Q: What surface does this minibinder cover on its target, a DUF551 domain-containing protein from Eikenella?

Target: MDYQQFAFGDLVRFIDADNAPEKEARNLFVVQKGGRLCRIASEYYSYLIPAKNLEIVPKTPWIAPTEKLPEAEKPVAILVVGEEQDYCDIDAIDPQTNDWINYPASPAEYAVAYWMPLPRQLLEQARGEAERLPDGRYQIFEKAT

Starting binder: SEIKIYRFKDGDAVIVETKMFKDKDGMPILRERIIKRSKDPKKVQEALDRLLKEFEKIYDAAQ

Modelled complex:
Amino acid sequence: MDYQQFAFGDLVRFIDADNAPEKEARNLFVVQKGGRLCRIASEYYSYLIPAKNLEIVPKTPWIAPTEKLPEAEKPVAILVVGEEQDYCDIDAIDPQTNDWINYPASPAEYAVAYWMPLPRQLLEQARGEAERLPDGRYQIFEKAT
Amino acid sequence: SEIKIYRFKDGDAVIVETKMFKDKDGMPILRERIIKRSKDPKKVQEALDRLLKEFEKIYDAAQ
């Protein structure tokens, strides 16, 4: 086996900009399916790409919906527990129901166990977190939930 | 770009817009965007699994 084994839910990026197929591919992605060829996703697109073109990004905090929900209508990465299999996908909260659009808990067929902000949202969150820190530093990959 | 349509017995469908790119070594990379999503996540995952299998054939043929 001659490729890195990325797991479902890992945060990854393209190795250097020259391997990125376009400007949007310079972001961070969540692994939806690992393997020799991976599916990785952001809020705009997903990509099918060999694992050798990717590198792991330091673990970010996955957030339980029971602790807080993301801003409605903003796409986020989710980890979903199903009866037969688990899912890593992109979804958003419906402002009218306060529930997930594609993986609703009502009726209770799915359990969104965790979510995290997608790359652009992570950058915006880091700027807000820096405004809250006394020294003004950004911390986007060092905090747990 | 290309449109892929994955149909199901009950008339539901998942539609994915794709675009092929090449990395520095000339190997394919596929961009995906779901433009019509099923309410049933299993159908979405099935469609995406089919697309991955199709891409794998293209990738392996290019080696």

A: It covers several strands and their neighbouring loops. The binder's third strand pairs with the target's backbone at S46 and L48, while its helix lies across target L37, R39 and Y87. All structures and binding effects here come from computation, not measurement.

Q: Binder E32 forms a salt bridge with target R39, and Q45 rests against target Y87. Does E32Y/Q45F do anything to binding at all?

A: Yes, it strengthens predicted binding, and this becomes the working design. Y32 keeps the strand pairing and lies against target R39, S46 and L48, while F45 meets target Q32, Y87 and D89. Broader aromatic packing probably helps, though either substitution could be responsible.

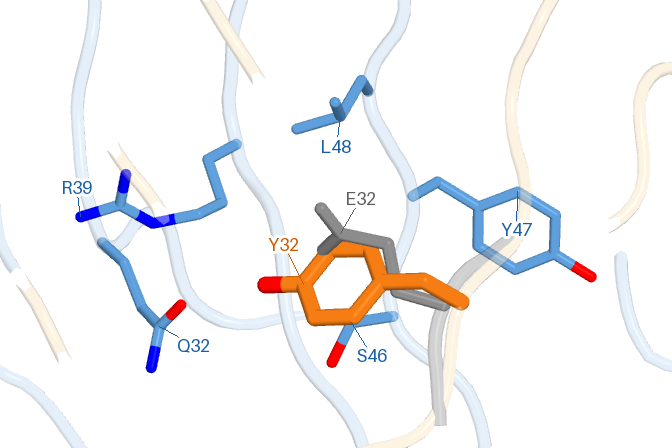
E32Y near target R39, S46 and L48, with the old side chain gray, the new one orange and target residues blue. Dashes in these pictures mark polar contacts in a single prediction; the description keeps to bonds found in a majority of the models.

Q: Binder D23 bonds with target K52 and N53, and Y32 covers target R39. Would D23L/Y32K bind better or worse than the working design?

A: Far worse, by prediction. No reliable pose emerges, so I can only infer that leucine forfeits a salt bridge and lysine is repelled by target R39.

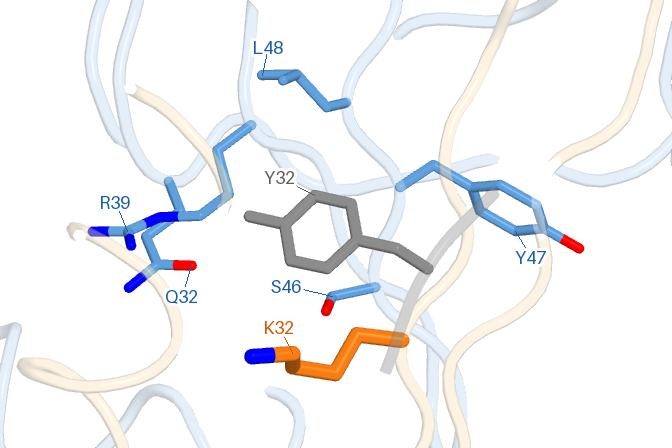
Y32K near target R39, S46 and L48.

Q: Binder I3 has no stable target contact, and L52, on the helix, touches target K33 and L48. Does I3E/L52Q make a weaker binder?

A: Not weaker; it is predicted to be stronger, and both substitutions carry forward. E3 stays off the interface, while Q52 hydrogen-bonds to target R39 and still touches target L48. An amide may suit this partly charged patch.

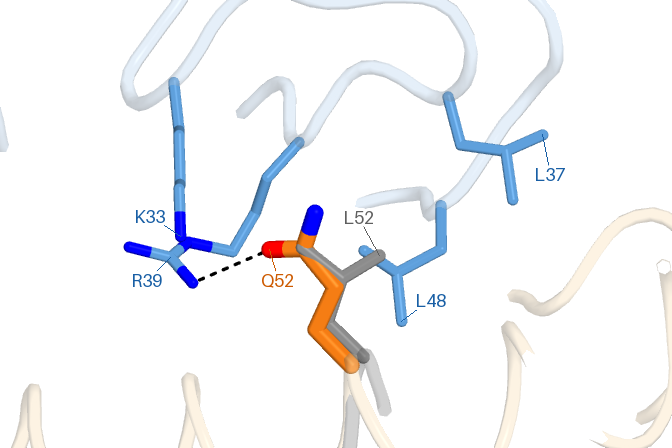
L52Q among target K33, L37, R39 and L48.

Q: Binder L30 pairs with target L48, and Q63, at the chain's end, has no lasting partner. How would you characterise L30M/Q63R?

A: Neutral: modelled binding is about the same, so the working design stays. M30 reproduces leucine's contacts, and R63 approaches the like-charged target R36 without evident net cost.

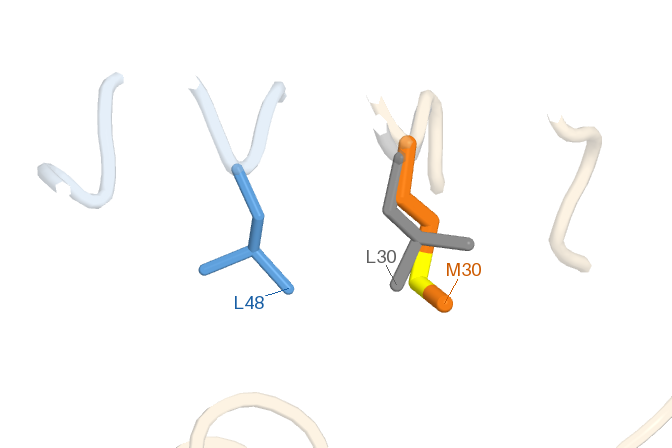
L30M beside target L48.

Q: What would you anticipate from L30M/A61K, which combines that substitution beside target L48 with one at a helix position lacking steady contact?

A: Essentially no predicted change, and it is not adopted. M30 holds the same backbone bond and K61 finds no partner, so the interface seems undisturbed.

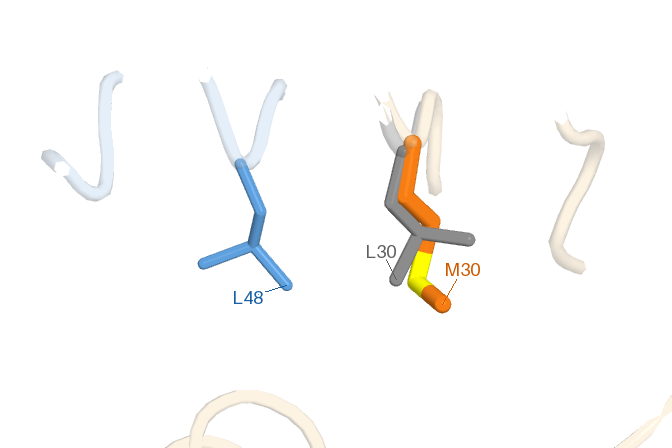
L30M and target L48.

Q: Binder M27, early in the third strand, also lacks a regular partner. Is M27D/L30M neutral?

A: Yes, it is computed to be neutral, and is set aside. D27 gains a salt bridge to target K52, but salt bridges elsewhere are lost, perhaps cancelling the gain.

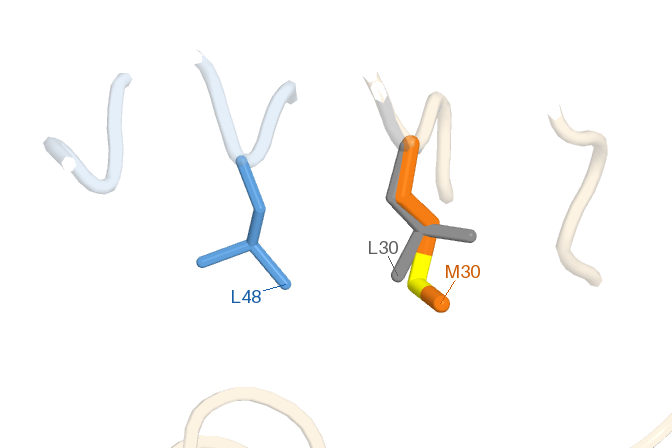
L30M next to target L48.

Q: Binder Y32 covers target R39 and S46 through L48, and F45 meets target Q32, Y87 and D89. Does Y32F/F45Q affect binding?

A: Yes, it weakens predicted binding. F32 keeps tyrosine's contacts, whereas Q45 retains target Y87 but trades the other two for a hydrogen bond to target R39. Losing the ring at 45 is the likelier cause, though it is not isolated.

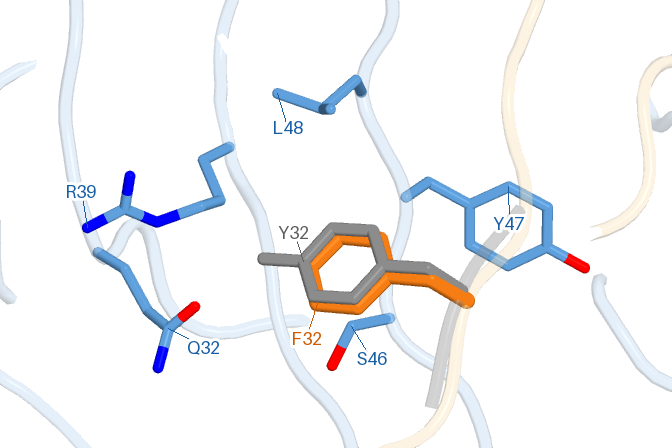
Y32F near target R39, S46, Y47 and L48.

Q: Binder F21 leans on target P21 and E22, and K24 reaches from a loop to target D16 and N19. Is F21M/K24H better or worse?

A: Neither; the prediction is about the same, and the working design stands. M21 keeps target P21, and H24 only grazes target N19. The lost contacts, including a salt bridge to target D16, appear dispensable.

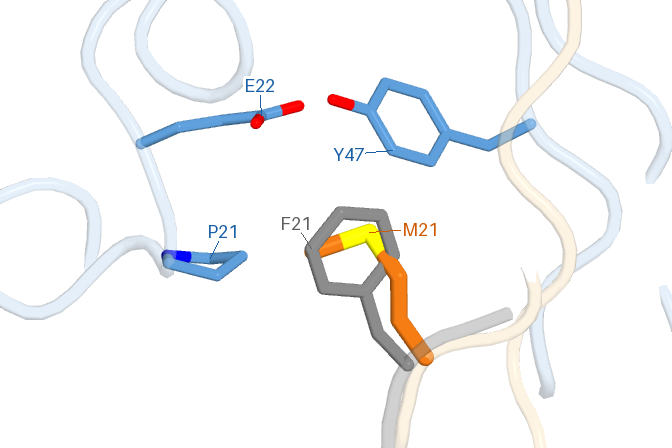
F21M beside target P21, E22 and Y47.

Q: Binder L30 sits against target L48, while V44, in the helix, has no consistent target contact. Does L30M/V44I weaken binding?

A: No, predicted binding is stronger, and this becomes the working design. M30 keeps the same contacts and I44 makes none, so contacts do not explain the gain. Since L30M is neutral in its other pairings, V44I may be helping, perhaps through packing within the binder.

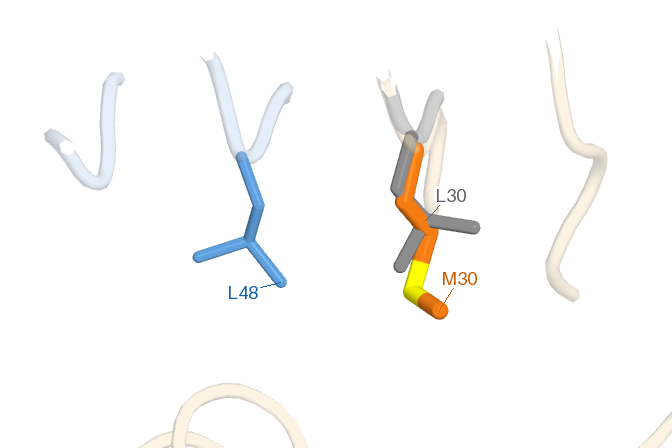
L30M against target L48.

Q: Binder P28 brushes target P50, and Y32 spans target R39 and the paired strand. What is the effect of P28W/Y32D?

A: Very unfavourable: modelled binding suffers greatly. W28 still hardly reaches target P50. D32 forms a salt bridge with target R39, but binder D49 and Q52 lose their bonds to that arginine, and the ring's packing on target Y47 and L48 disappears. The new charge pair probably cannot repay those losses.

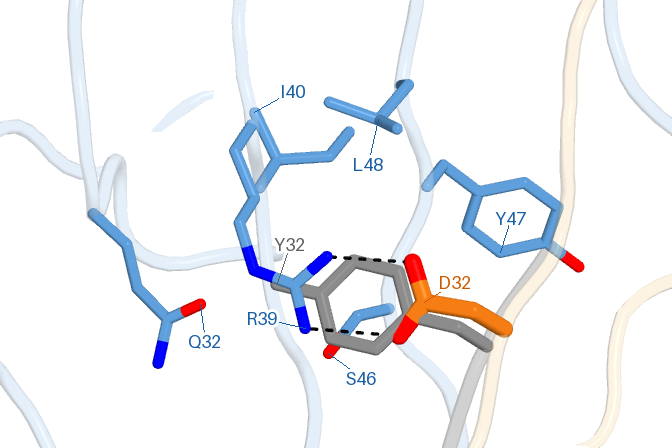
Y32D near target R39, S46, Y47 and L48.

Q: Binder D23 pairs with the charge of target K52, and I29 rests on target I49. What would you expect from D23T/I29Y?

A: A decline in predicted binding. Y29 adds contacts with target P21 and Y47, but T23 loses the salt bridge and only skims target N53. The lost charge pairing may outweigh the extra packing.

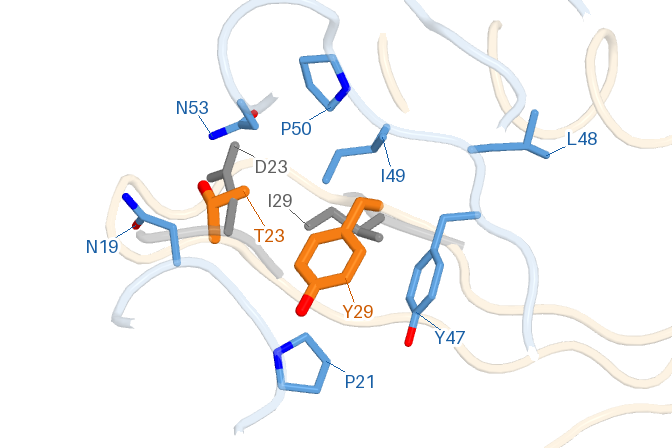
I29Y and D23T near target P21, Y47, I49 and N53.

Q: Binder M30 lies on target L48, and F45 on target Q32 and Y87. Is M30E/F45M a neutral change?

A: No, it is predicted to be highly detrimental. E30 keeps the strand pairing but puts a charge against a leucine, while M45 retains only target Y87. Both could degrade nonpolar packing.

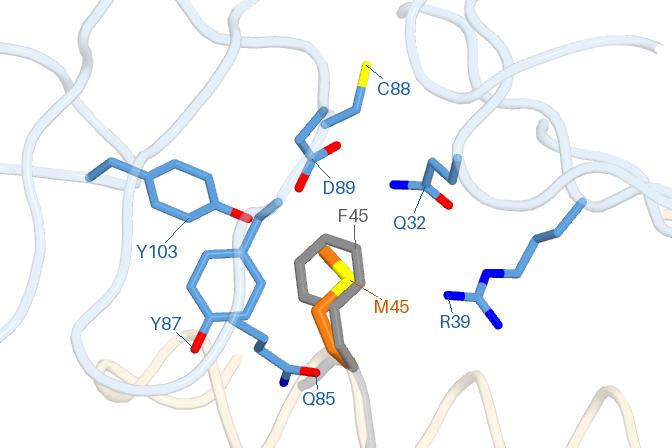
F45M among target Q32, R39, Y87 and D89.

Q: Binder R31 forms a salt bridge with target E22 and lies along target Y45 and Y47, while E56 touches target L37. Does R31E/E56A do anything?

A: Yes, it sharply weakens computed binding. E31 keeps the tyrosines and pairs with target K23, but loses target E22 and sits near target E24. A56 scarcely reaches target L37. Charge reversal beside an acidic loop and reduced helix packing are both plausible causes.

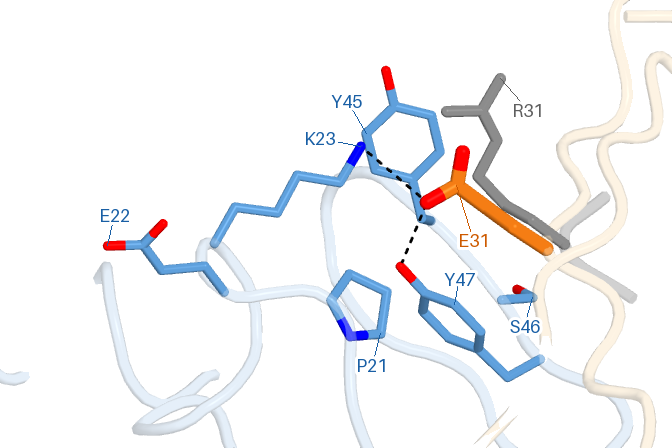
R31E near target E22, K23, Y45 and Y47.

Q: Binder F21 contacts target P21 and E22, and R37, in a loop, touches target N102 and hydrogen-bonds to target Y103. Would F21H/R37H bind better or worse?

A: Much worse; predicted binding drops steeply. H21 keeps only target P21, and H37 loses both partners, just grazing target D135. Methionine at 21 gives up the same contact in a neutral design, which casts suspicion on R37H, although histidine's polarity at 21 could also matter.

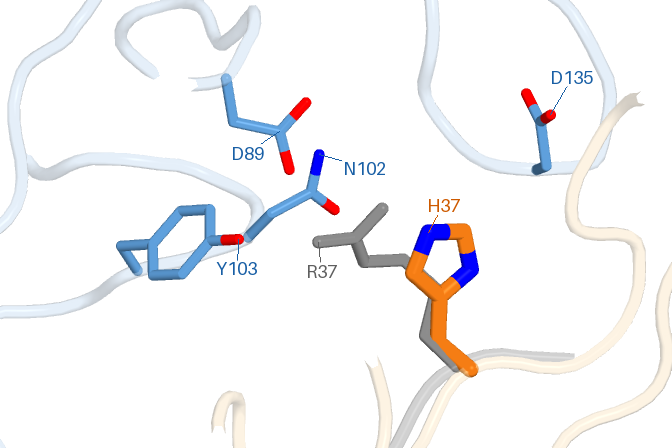
R37H near target N102, Y103 and D135.

Q: Binder D23 and R31 form salt bridges with target K52 and E22, respectively. Does D23Y/R31Y make a weaker binder?

A: Yes, a far weaker one in the prediction. Y23 meets target F14, A20, P21 and N53 and bonds to the backbone of target I15, while Y31 stays on target Y45 and Y47. Both salt bridges vanish, and the rings apparently cannot replace them.

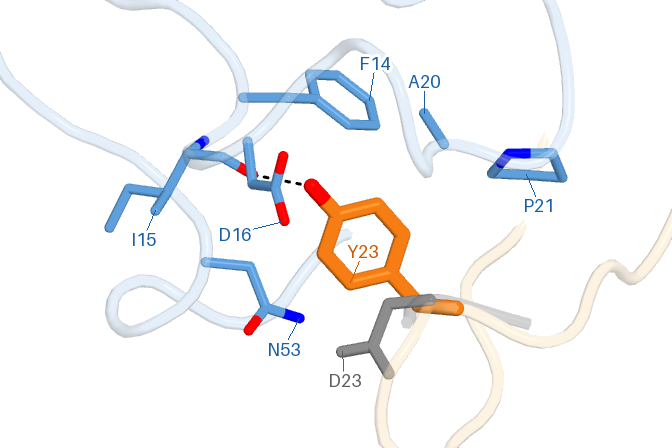
D23Y near target F14, I15, P21 and N53, with the old binder laid onto the new pose.

Q: With binder D23 facing target K52 and I29 against target I49, how would you describe D23W/I29E?

A: Strongly unfavourable for modelled binding. W23 spreads over target F14, D16, A20, P21 and N53, while E29 makes only glancing contact. Losing a salt bridge and a hydrophobic contact together probably explains it.

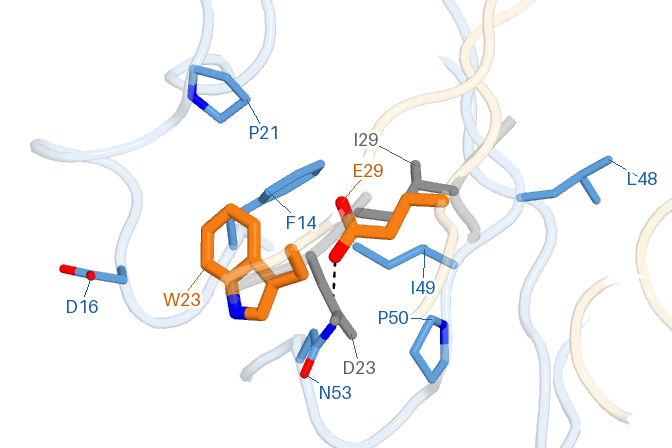
D23W and I29E near target F14, P21, I49 and N53.

Q: Binder K24 bonds to target N19, and R33 hydrogen-bonds to target Y44 and lies against it and target Y45. What do you anticipate from K24T/R33V?

A: A large predicted decline. T24 preserves the hydrogen bond to target N19, but V33 hardly reaches either tyrosine. Position 24 accepts histidine in a neutral design, so the short valine is the likelier problem.

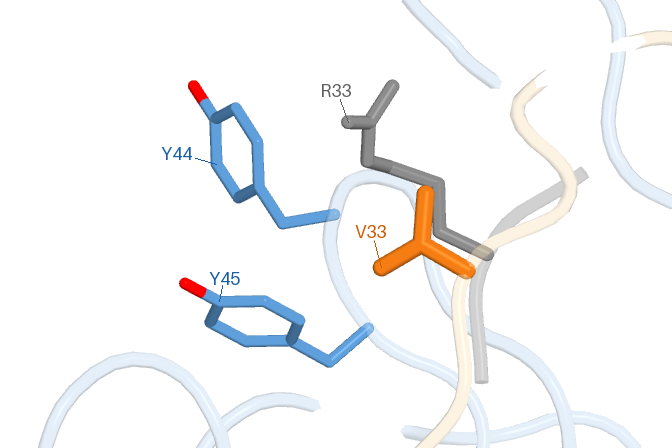
R33V beside target Y44 and Y45.

Q: Binder F45 sits on target Q32 and Y87, and Q52 bonds to target R39 and touches target L48. Is F45Q/Q52F neutral?

A: No, it is computed to be very detrimental. F52 contacts target K33, L37, C38, R39 and L48, and Q45 bonds to target R39 and touches target Q85 and Y87. Every design that removes F45 falls behind, suggesting that its ring matters, though losing the amide at 52 may add to the cost.

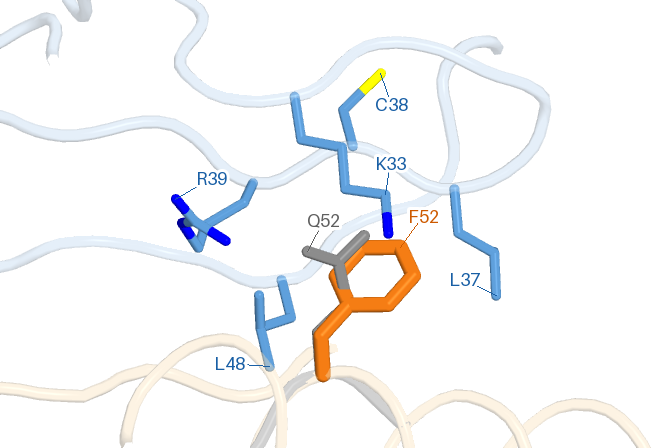
Q52F among target K33, L37, C38, R39 and L48.

Q: Which design comes out best overall?

A: The one carrying I3E/L30M/E32Y/V44I/Q45F/L52Q, which is predicted to bind far better than the start and has a confidently modelled interface.

Its sequence: SEEKIYRFKDGDAVIVETKMFKDKDGMPIMRYRIIKRSKDPKKIFEALDRLQKEFEKIYDAAQ

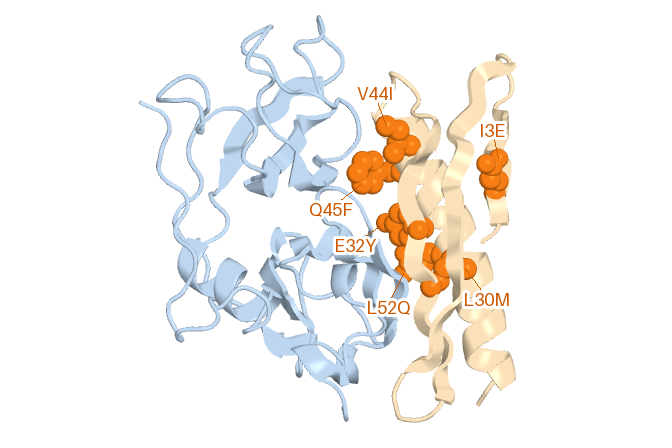
The final complex, with the target pale blue, the binder pale orange and side chains that differ from the start as orange spheres.

Q: What does this target want from a binder?

A: The predictions favour a strand paired with target S46 and L48, carrying nonpolar side chains at binder positions 29 and 30 and an aromatic ring at 32. On the helix, they favour phenylalanine at 45 against target Y87, glutamine at 52 bonding to target R39, and probably isoleucine at 44. Around that core, they favour aspartate at 23 for target K52, and arginines at 31, 33 and 37 to reach target E22, Y44 and Y103, respectively.

Because the substitutions come in pairs, these individual roles are inferences. The predictions argue against charges at binder positions 29, 30 and 32, removing the ring at 45, replacing those arginines, and trading the salt bridge at 23 for bulk, even when the larger residue touches more of the target.